# Designing a minibinder against rubredoxin

The target is a rubredoxin, a type of protein known for holding iron between cysteines, and the sequence here may be only part of the full protein. Its site combines a helical face, both greasy and charged, with short strands, a cysteine-bearing loop and the chain's tail.

Target sequence: MQIWQCEVCGYVHYGEEAPEKCPKCGAPKDKFVLLNDNQAHLIESSRITNEIHMEVFGLLEQVAALCEEGSEINLDPGCVKIFDELLDVCNEKQQEIMAEIAGHVKKGKWN

The starting minibinder, 93 residues long: GKERELVREVRKRIRRAVKRYVEKGDPKRLRRLIKAAFKRLKRKSKNEEEFFIVVFSVLARLMKEAREQGNEELYQIFYDLIKEYIEEYYKEN

Co-folded model of the target and the binder:
Amino acid sequence: MQIWQCEVCGYVHYGEEAPEKCPKCGAPKDKFVLLNDNQAHLIESSRITNEIHMEVFGLLEQVAALCEEGSEINLDPGCVKIFDELLDVCNEKQQEIMAEIAGHVKKGKWN
Amino acid sequence: GKERELVREVRKRIRRAVKRYVEKGDPKRLRRLIKAAFKRLKRKSKNEEEFFIVVFSVLARLMKEAREQGNEELYQIFYDLIKEYIEEYYKEN
């Protein structure tokens, strides 16, 4: 799979050809540059880790939502304690993932 | 809860926008409609961290769905929107 980058806004496109227009800035197809093997490899390598971060983030949100529901039922103090503590861990780890993503963006590893 | 209903409403609005994009192929309009939906969410959010957690949760699900459908253009749009929102969050803080 080839990787193209808009030279106007930096938008990355995966595909056999550059898109007819940049979906972010609207620049025409001829403003896309085909990335070389080293550039493409760096983007692909970081994308795998980034995608795992996002999938974990989404799963943590689902767990957090269930914990909130469980605590609202409030039938058993032991269950509520588990749900409250797990909810806190989920939110804490989501915040840590956001910080990691921000670091990747700042270092040019989010493409 | 009330927050869950708001998230469902935002996701429904974005799904309509994605359907329109599939039919008409206007990625700038899709991005604009997604941002408008999140702007409504921001007005209802109690704090900035809660807002961004919801934004990333919504985009993460949309990315997974686009990947499952093999729609790389949609996937990349959602992937880039995460970059835009993370940059916005940390520029202000």

The binder initially lays helices 3 and 4 across the target's M54, F57, M98 and W110, with polar contacts around them. All structures and outcomes here are computed, so "stronger" and "weaker" describe predicted interface quality, untested by experiment. Each variant is made from the running best and compared with it, and substitutions always refer to the binder.

## 1. E73P+K83T

What happens when helix 4 receives E73P+K83T? The variant is expected to be a much weaker binder. Binder K83 rests against the target's V105 and W110, while threonine keeps V105 and meets W110 through a hydrogen bond instead. Proline removes the faint contacts of binder E73 and may disturb its helix. Helix 2 also loses the target's P23 and K24. Either substitution could be responsible, and the starting design stays.

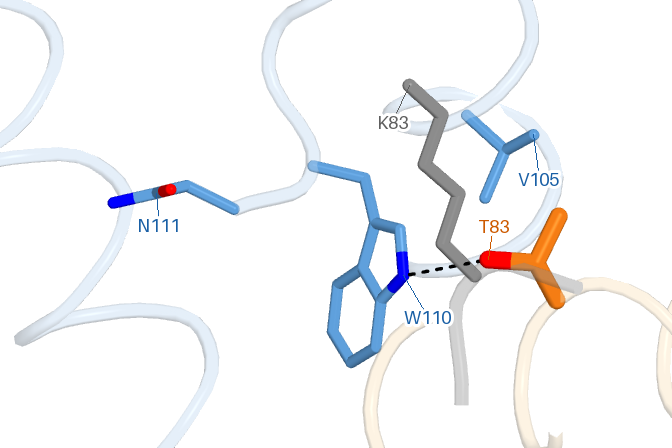
K83T is shown with the old side chain gray, the new one orange, and target V105, W110 and N111 blue. Only one of the repeated predictions is pictured each time, with dashes for its possible hydrogen bonds; the text goes by what most predictions agree on, which may be fewer bonds.

## 2. E3R

How does E3R, a charge reversal in helix 1, fare? It is expected to give a stronger binder. The glutamate has no lasting contact, whereas arginine forms a salt bridge with target E61 and hydrogen bonds with target N91 and Q94. A long, positive side chain appears to suit this acidic, polar patch. E3R is carried forward.

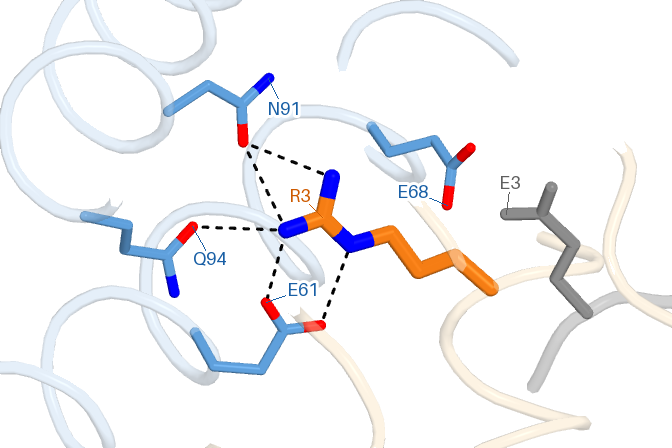
E3R is shown with target E61, E68, N91 and Q94.

## 3. E72D+K83Y

What comes of E72D+K83Y, both in helix 4? A much weaker binder is expected. Binder E72 lies against target Y14 and pairs with target R47, and the shorter aspartate holds neither. Tyrosine at binder position 83 keeps the target's V105 and W110 and adds K24. Lost reach at position 72 is a plausible cost, though the bulky ring may contribute too.

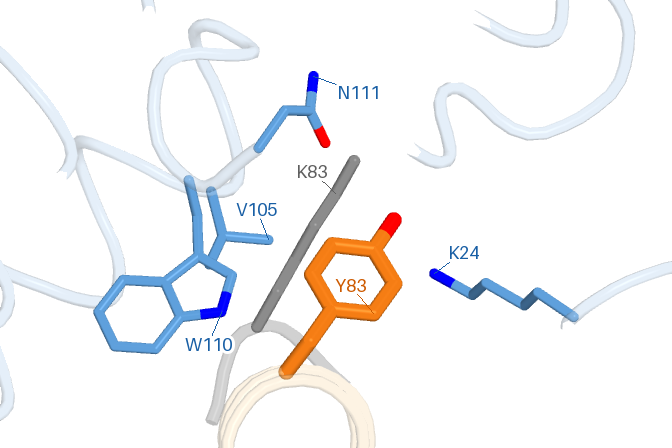
K83Y appears with target K24, V105, W110 and N111.

## 4. K64Y

What does K64Y do in helix 3? This variant is expected to be a much weaker binder. Tyrosine still touches target E55 but cannot replace the lysine's salt bridge, and helix 4 loses contacts with target Y11 and K24. A neutral ring probably suits this acidic neighbor less well than a flexible, positive side chain.

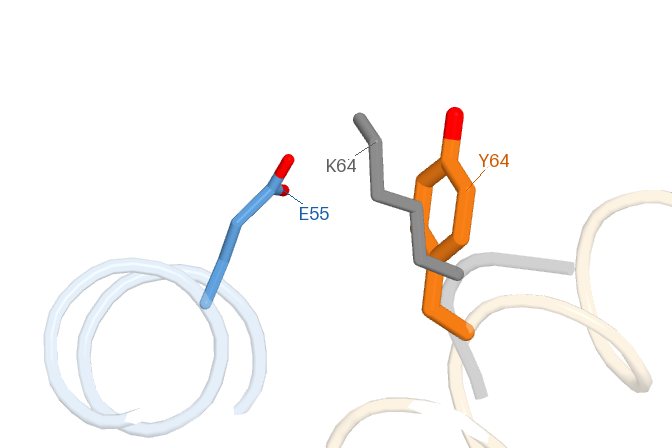
K64Y is drawn beside target E55.

## 5. R31Y+I53T

Where does R31Y+I53T, in helices 2 and 3, lead? The expected result is a stronger binder. Binder R31 holds a positive charge near target K24, and tyrosine removes that likely repulsion while lying against target P23 and K24. Binder position 53 trades packing against target F57 for a hydrogen bond to target Q95, and binder F56 gains the target's M54 and I101. The credit cannot be divided, and both substitutions join the running best.

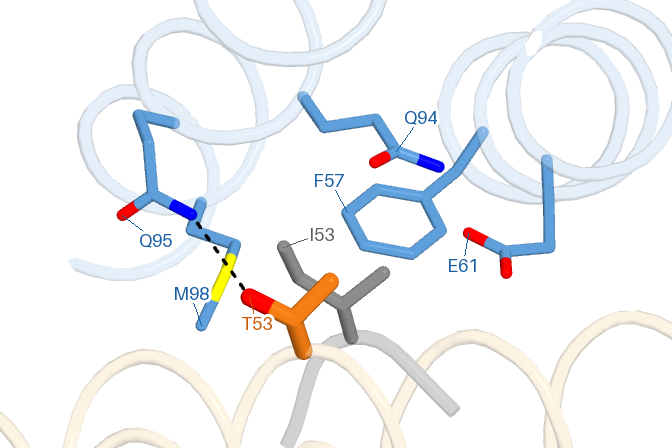
I53T is shown among target F57, E61, Q94, Q95 and M98.

## 6. R4Q+R8M

What if R4Q+R8M takes two arginines out of helix 1? The binder is expected to be about as strong as before. Binder position 4 exchanges a salt bridge with target E61 for a hydrogen bond to target E68, and position 8 has no stable contact in either form. Neither charge seems essential, and the running best is unchanged.

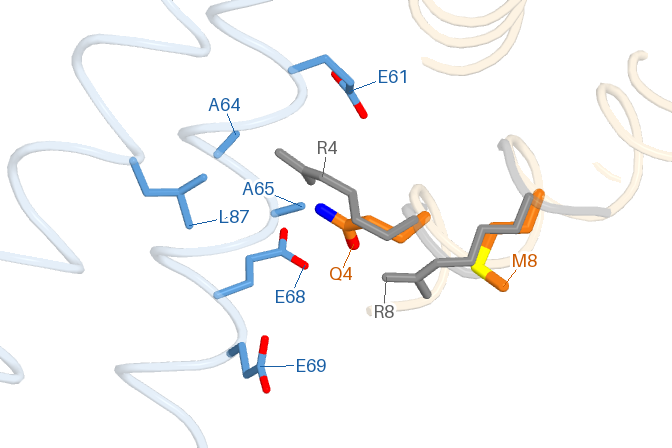
R4Q+R8M is shown with target residues including E61, A65 and E68.

## 7. E49I+I82A

How does the design respond to E49I+I82A, in helices 3 and 4? It is expected to become a weaker binder. Binder I82 spans the target's M54 and W110, but alanine reaches only W110, possibly leaving a hydrophobic gap. Isoleucine at binder position 49 only grazes target Q95, which also loses its hydrogen bond from binder T53. Either loss could matter.

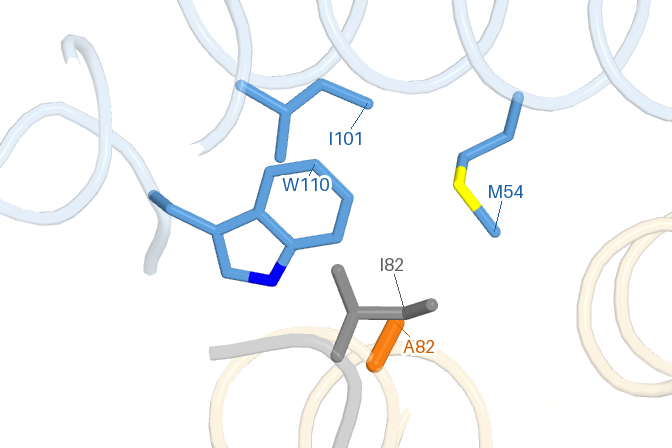
I82A appears with target M54, I101 and W110.

## 8. A60I+D80A

What follows from A60I+D80A, in the same two helices? The variant is expected to be a much weaker binder. Isoleucine makes fuller contact than binder A60, settling against target M54 and F57. Alanine at binder position 80 keeps target Y11 but gives up the salt bridge to target K24. The missing charge may outweigh the added packing, or isoleucine may crowd the interface.

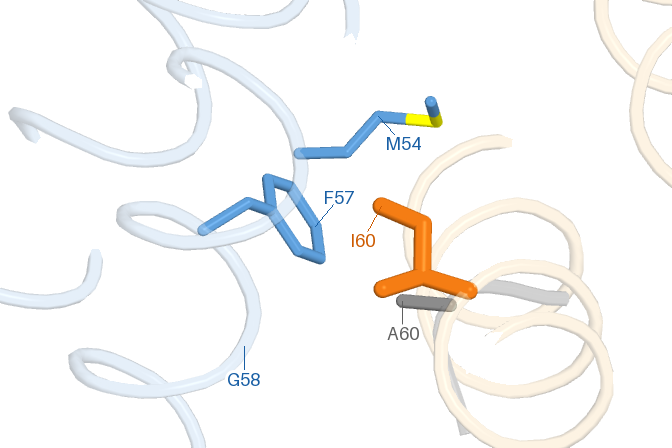
A60I is drawn with target M54, F57 and G58.

## 9. E84D+Y89R

What is the effect of E84D+Y89R, toward the end of helix 4? A stronger binder is expected. Binder D84 preserves the salt bridge to target K24 with a shorter side chain. Binder position 89 switches from packing against target M98 to hydrogen bonding with target Q95. The new bond or a less floppy charge pair might help, but neither is tested alone. Both substitutions are carried forward.

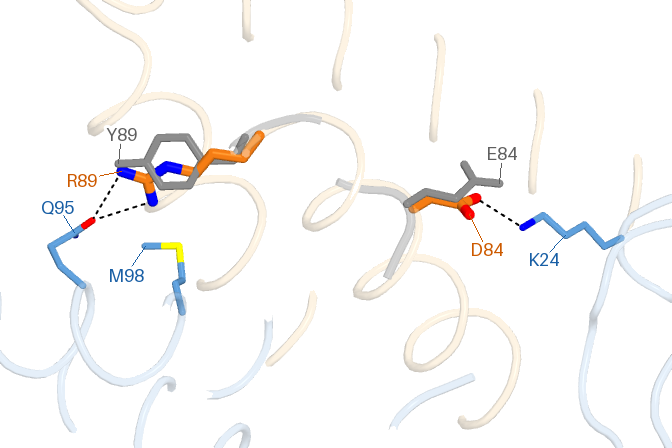
E84D+Y89R is shown with target K24, Q95 and M98.

## 10. K28E+A60Y

How does K28E+A60Y, in helices 2 and 3, compare? It is expected to make a much weaker binder. Locally, both gain contacts: binder E28 pairs with target K21, and binder Y60 hydrogen bonds to target E55. Elsewhere, binder S57 and Q76 lose hydrogen bonds to target E61 and V12. Together with the A60I variant, this suggests that bulk at position 60 unsettles the fit, although each comes with a second substitution.

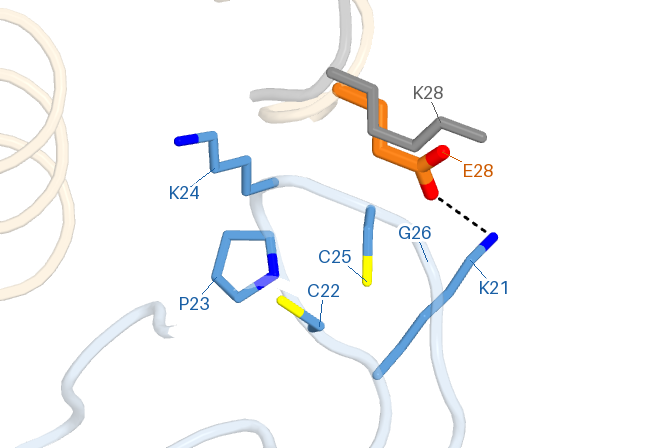
K28E is shown beside the target loop from K21 to G26.

## 11. R4A+R67K

What does R4A+R67K bring to helices 1 and 3? The expectation is a binder of similar strength. Binder R4 gives up its current salt bridge to target E68, and binder R67 its bridge to target E51. Position 67 also no longer sits close to the positive target R47, which may compensate. Both bridges look dispensable, and the running best stays.

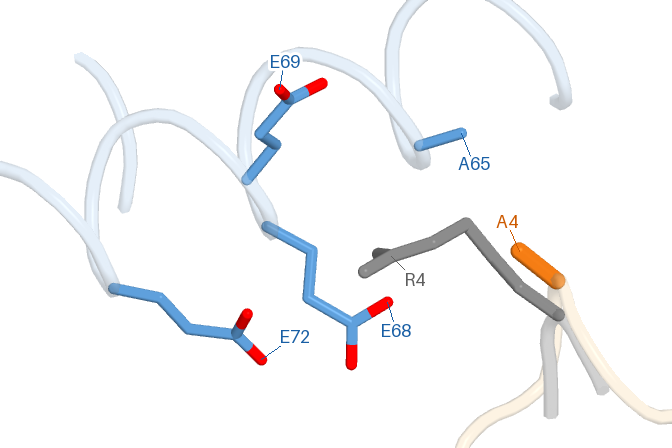
R4A appears with target A65, E68, E69 and E72.

## 12. F56M+R67H

What happens with F56M+R67H, both in helix 3? This is expected to be a much weaker binder. The ring of binder F56 spans target M54, F57 and M98, while methionine misses M98. Binder H67 makes no lasting contact. Since R67K loses the same salt bridge to target E51 with little effect, the missing ring is the likelier cause, though it is not isolated.

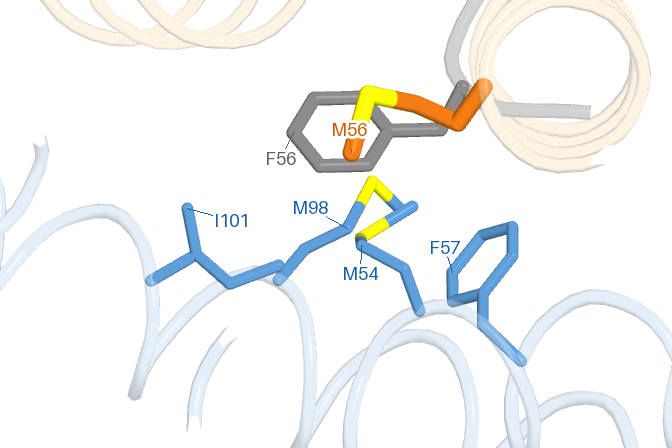
F56M is drawn among target M54, F57, M98 and I101.

## 13. K28I+K83L

What if K28I+K83L makes lysines in helices 2 and 4 hydrophobic? A weaker binder is expected. Binder position 28 keeps its backbone hydrogen bond to target P23 but leaves target C25. Leucine retains target V105 without reaching W110, and binder Y79 and I82 lose that tryptophan too. Every variant replacing binder K83 fares worse, even the tyrosine one that retains W110, so lysine may offer more than packing alone.

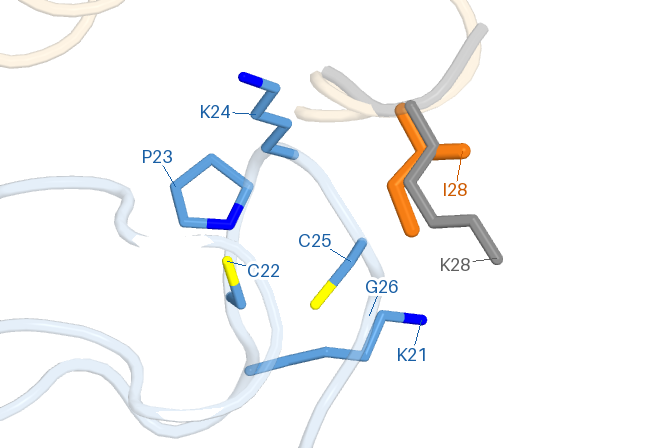
K28I is shown beside target residues K21 through G26.

## 14. R4L+Y90F

How does R4L+Y90F, near the binder's two ends, turn out? It is expected to leave binding about the same. Leucine loses the salt bridge to target E68 and merely brushes target A65. Phenylalanine rests on target A102 just as tyrosine does, suggesting that the hydroxyl adds little. Neither substitution is kept.

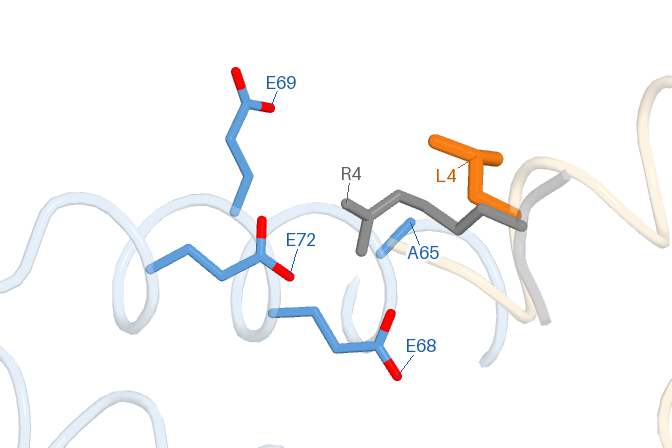
R4L is drawn with target A65, E68, E69 and E72.

## 15. Y31L+F56I

What comes of Y31L+F56I, which swaps rings for branched side chains in helices 2 and 3? The variant is expected to be a weaker binder. Leucine only skims target P23 and K24, and binder K28 loses its backbone bond to that loop. Isoleucine keeps the same target partners as binder F56. The contacts point toward position 31, but a poorer fit at 56 remains possible.

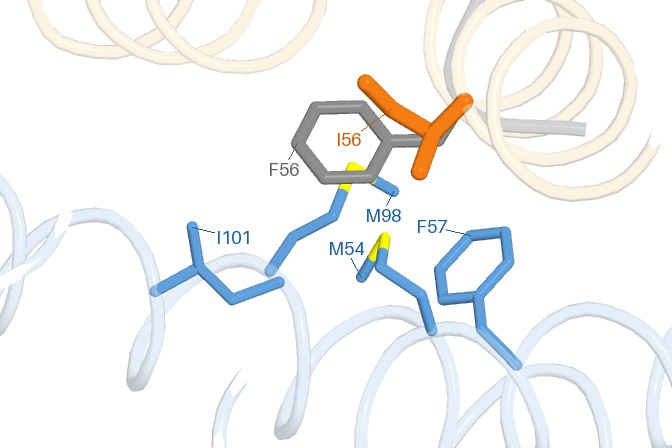
F56I appears among target M54, F57, M98 and I101.

## 16. M63V

What does M63V do on its own in helix 3? It is expected to yield a weaker binder. Both side chains touch target M54, so the local contacts do not explain the result. The shorter valine favors helices less and may shift the fit: binder S57 loses its hydrogen bond to target E61, and the helix 1 contacts rearrange.

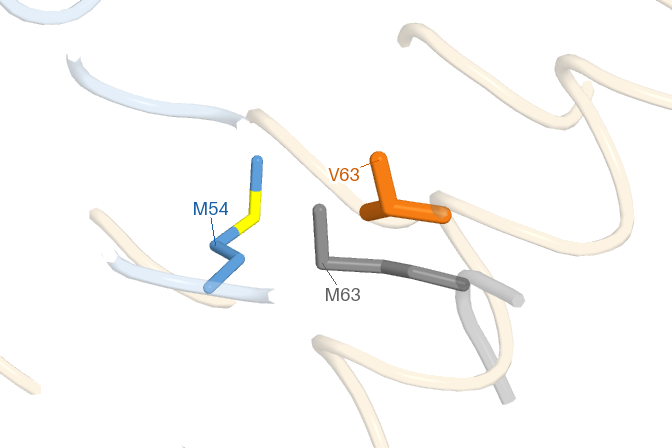
M63V is shown beside target M54.

## 17. S57A+I86A

What results when S57A+I86A trims side chains in helices 3 and 4? A comparably strong binder is expected. Binder position 57 loses its hydrogen bond to target E61, and position 86 keeps target A102 while leaving M98, I101 and V105. The contacts do not explain this tolerance, a reminder that a well-connected residue can be replaceable. The running best stands.

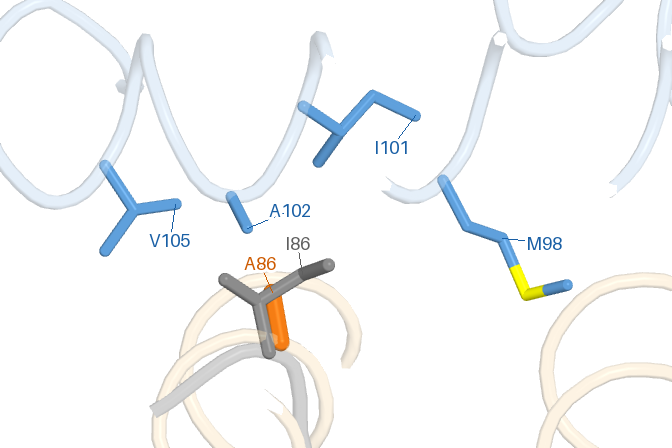
I86A is drawn with target M98, I101, A102 and V105.

## 18. F52M+E87Y

How does F52M+E87Y, in helices 3 and 4, fare? The binder is expected to be neither appreciably stronger nor weaker. Binder position 52 hardly meets target M98 in either form, and position 87 lies against target V105 with either side chain. Both positions seem permissive, and the substitutions are not carried forward.

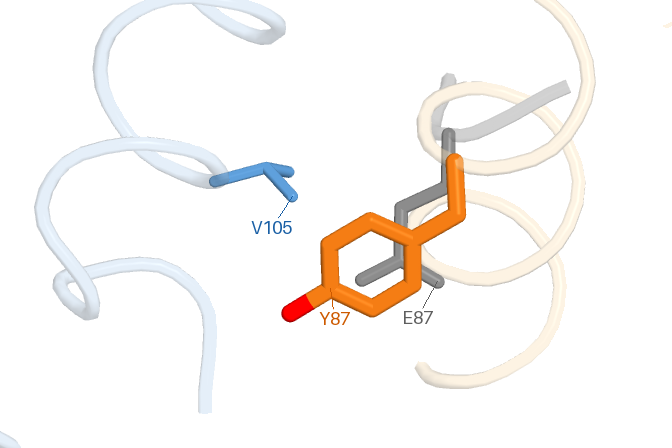
E87Y appears beside target V105.

## The resulting design and what the target wants

The best design overall is variant 9, carrying E3R+R31Y+I53T+E84D+Y89R, and it is expected to be a much stronger binder than the start. Its interface is predicted with confidence.

Final sequence: GKRRELVREVRKRIRRAVKRYVEKGDPKRLYRLIKAAFKRLKRKSKNEEEFFTVVFSVLARLMKEAREQGNEELYQIFYDLIKDYIEERYKEN

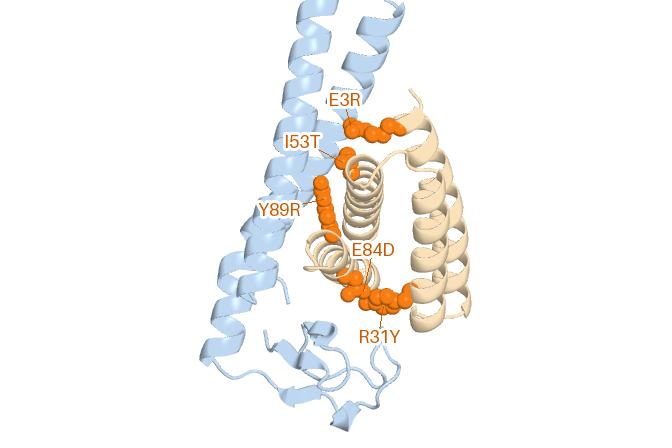
The whole final complex shows the target in pale blue, the binder in pale orange, and side chains that differ from the start as orange spheres.

At the center, the predictions favor hydrophobic cover for the target's M54, F57, M98 and W110. On the binder, that means phenylalanine at 56, methionine at 63 and isoleucine at 82, with a small alanine at 60. Binder K83 and the unvaried Y79 hold the target's tail.

Around this center, they favor matching the target's charges and polar groups. Binder R3 meets target E61, binder D80 and D84 pair with target K24, and binder T53 and R89 hydrogen bond to target Q95. Beside the target's P23 and K24, a neutral ring at binder position 31 seems preferable to arginine or leucine.

The predictions argue against bulk at binder position 60, tyrosine at 64, valine at 63, shortening E72 or I82, and replacing F56, D80 or K83. Only E3R, K64Y and M63V are tested alone, so the other preferences are inferred from pairs. Binder positions 4, 8, 52, 57, 86, 87 and 90 accept the substitutions tried with little predicted change.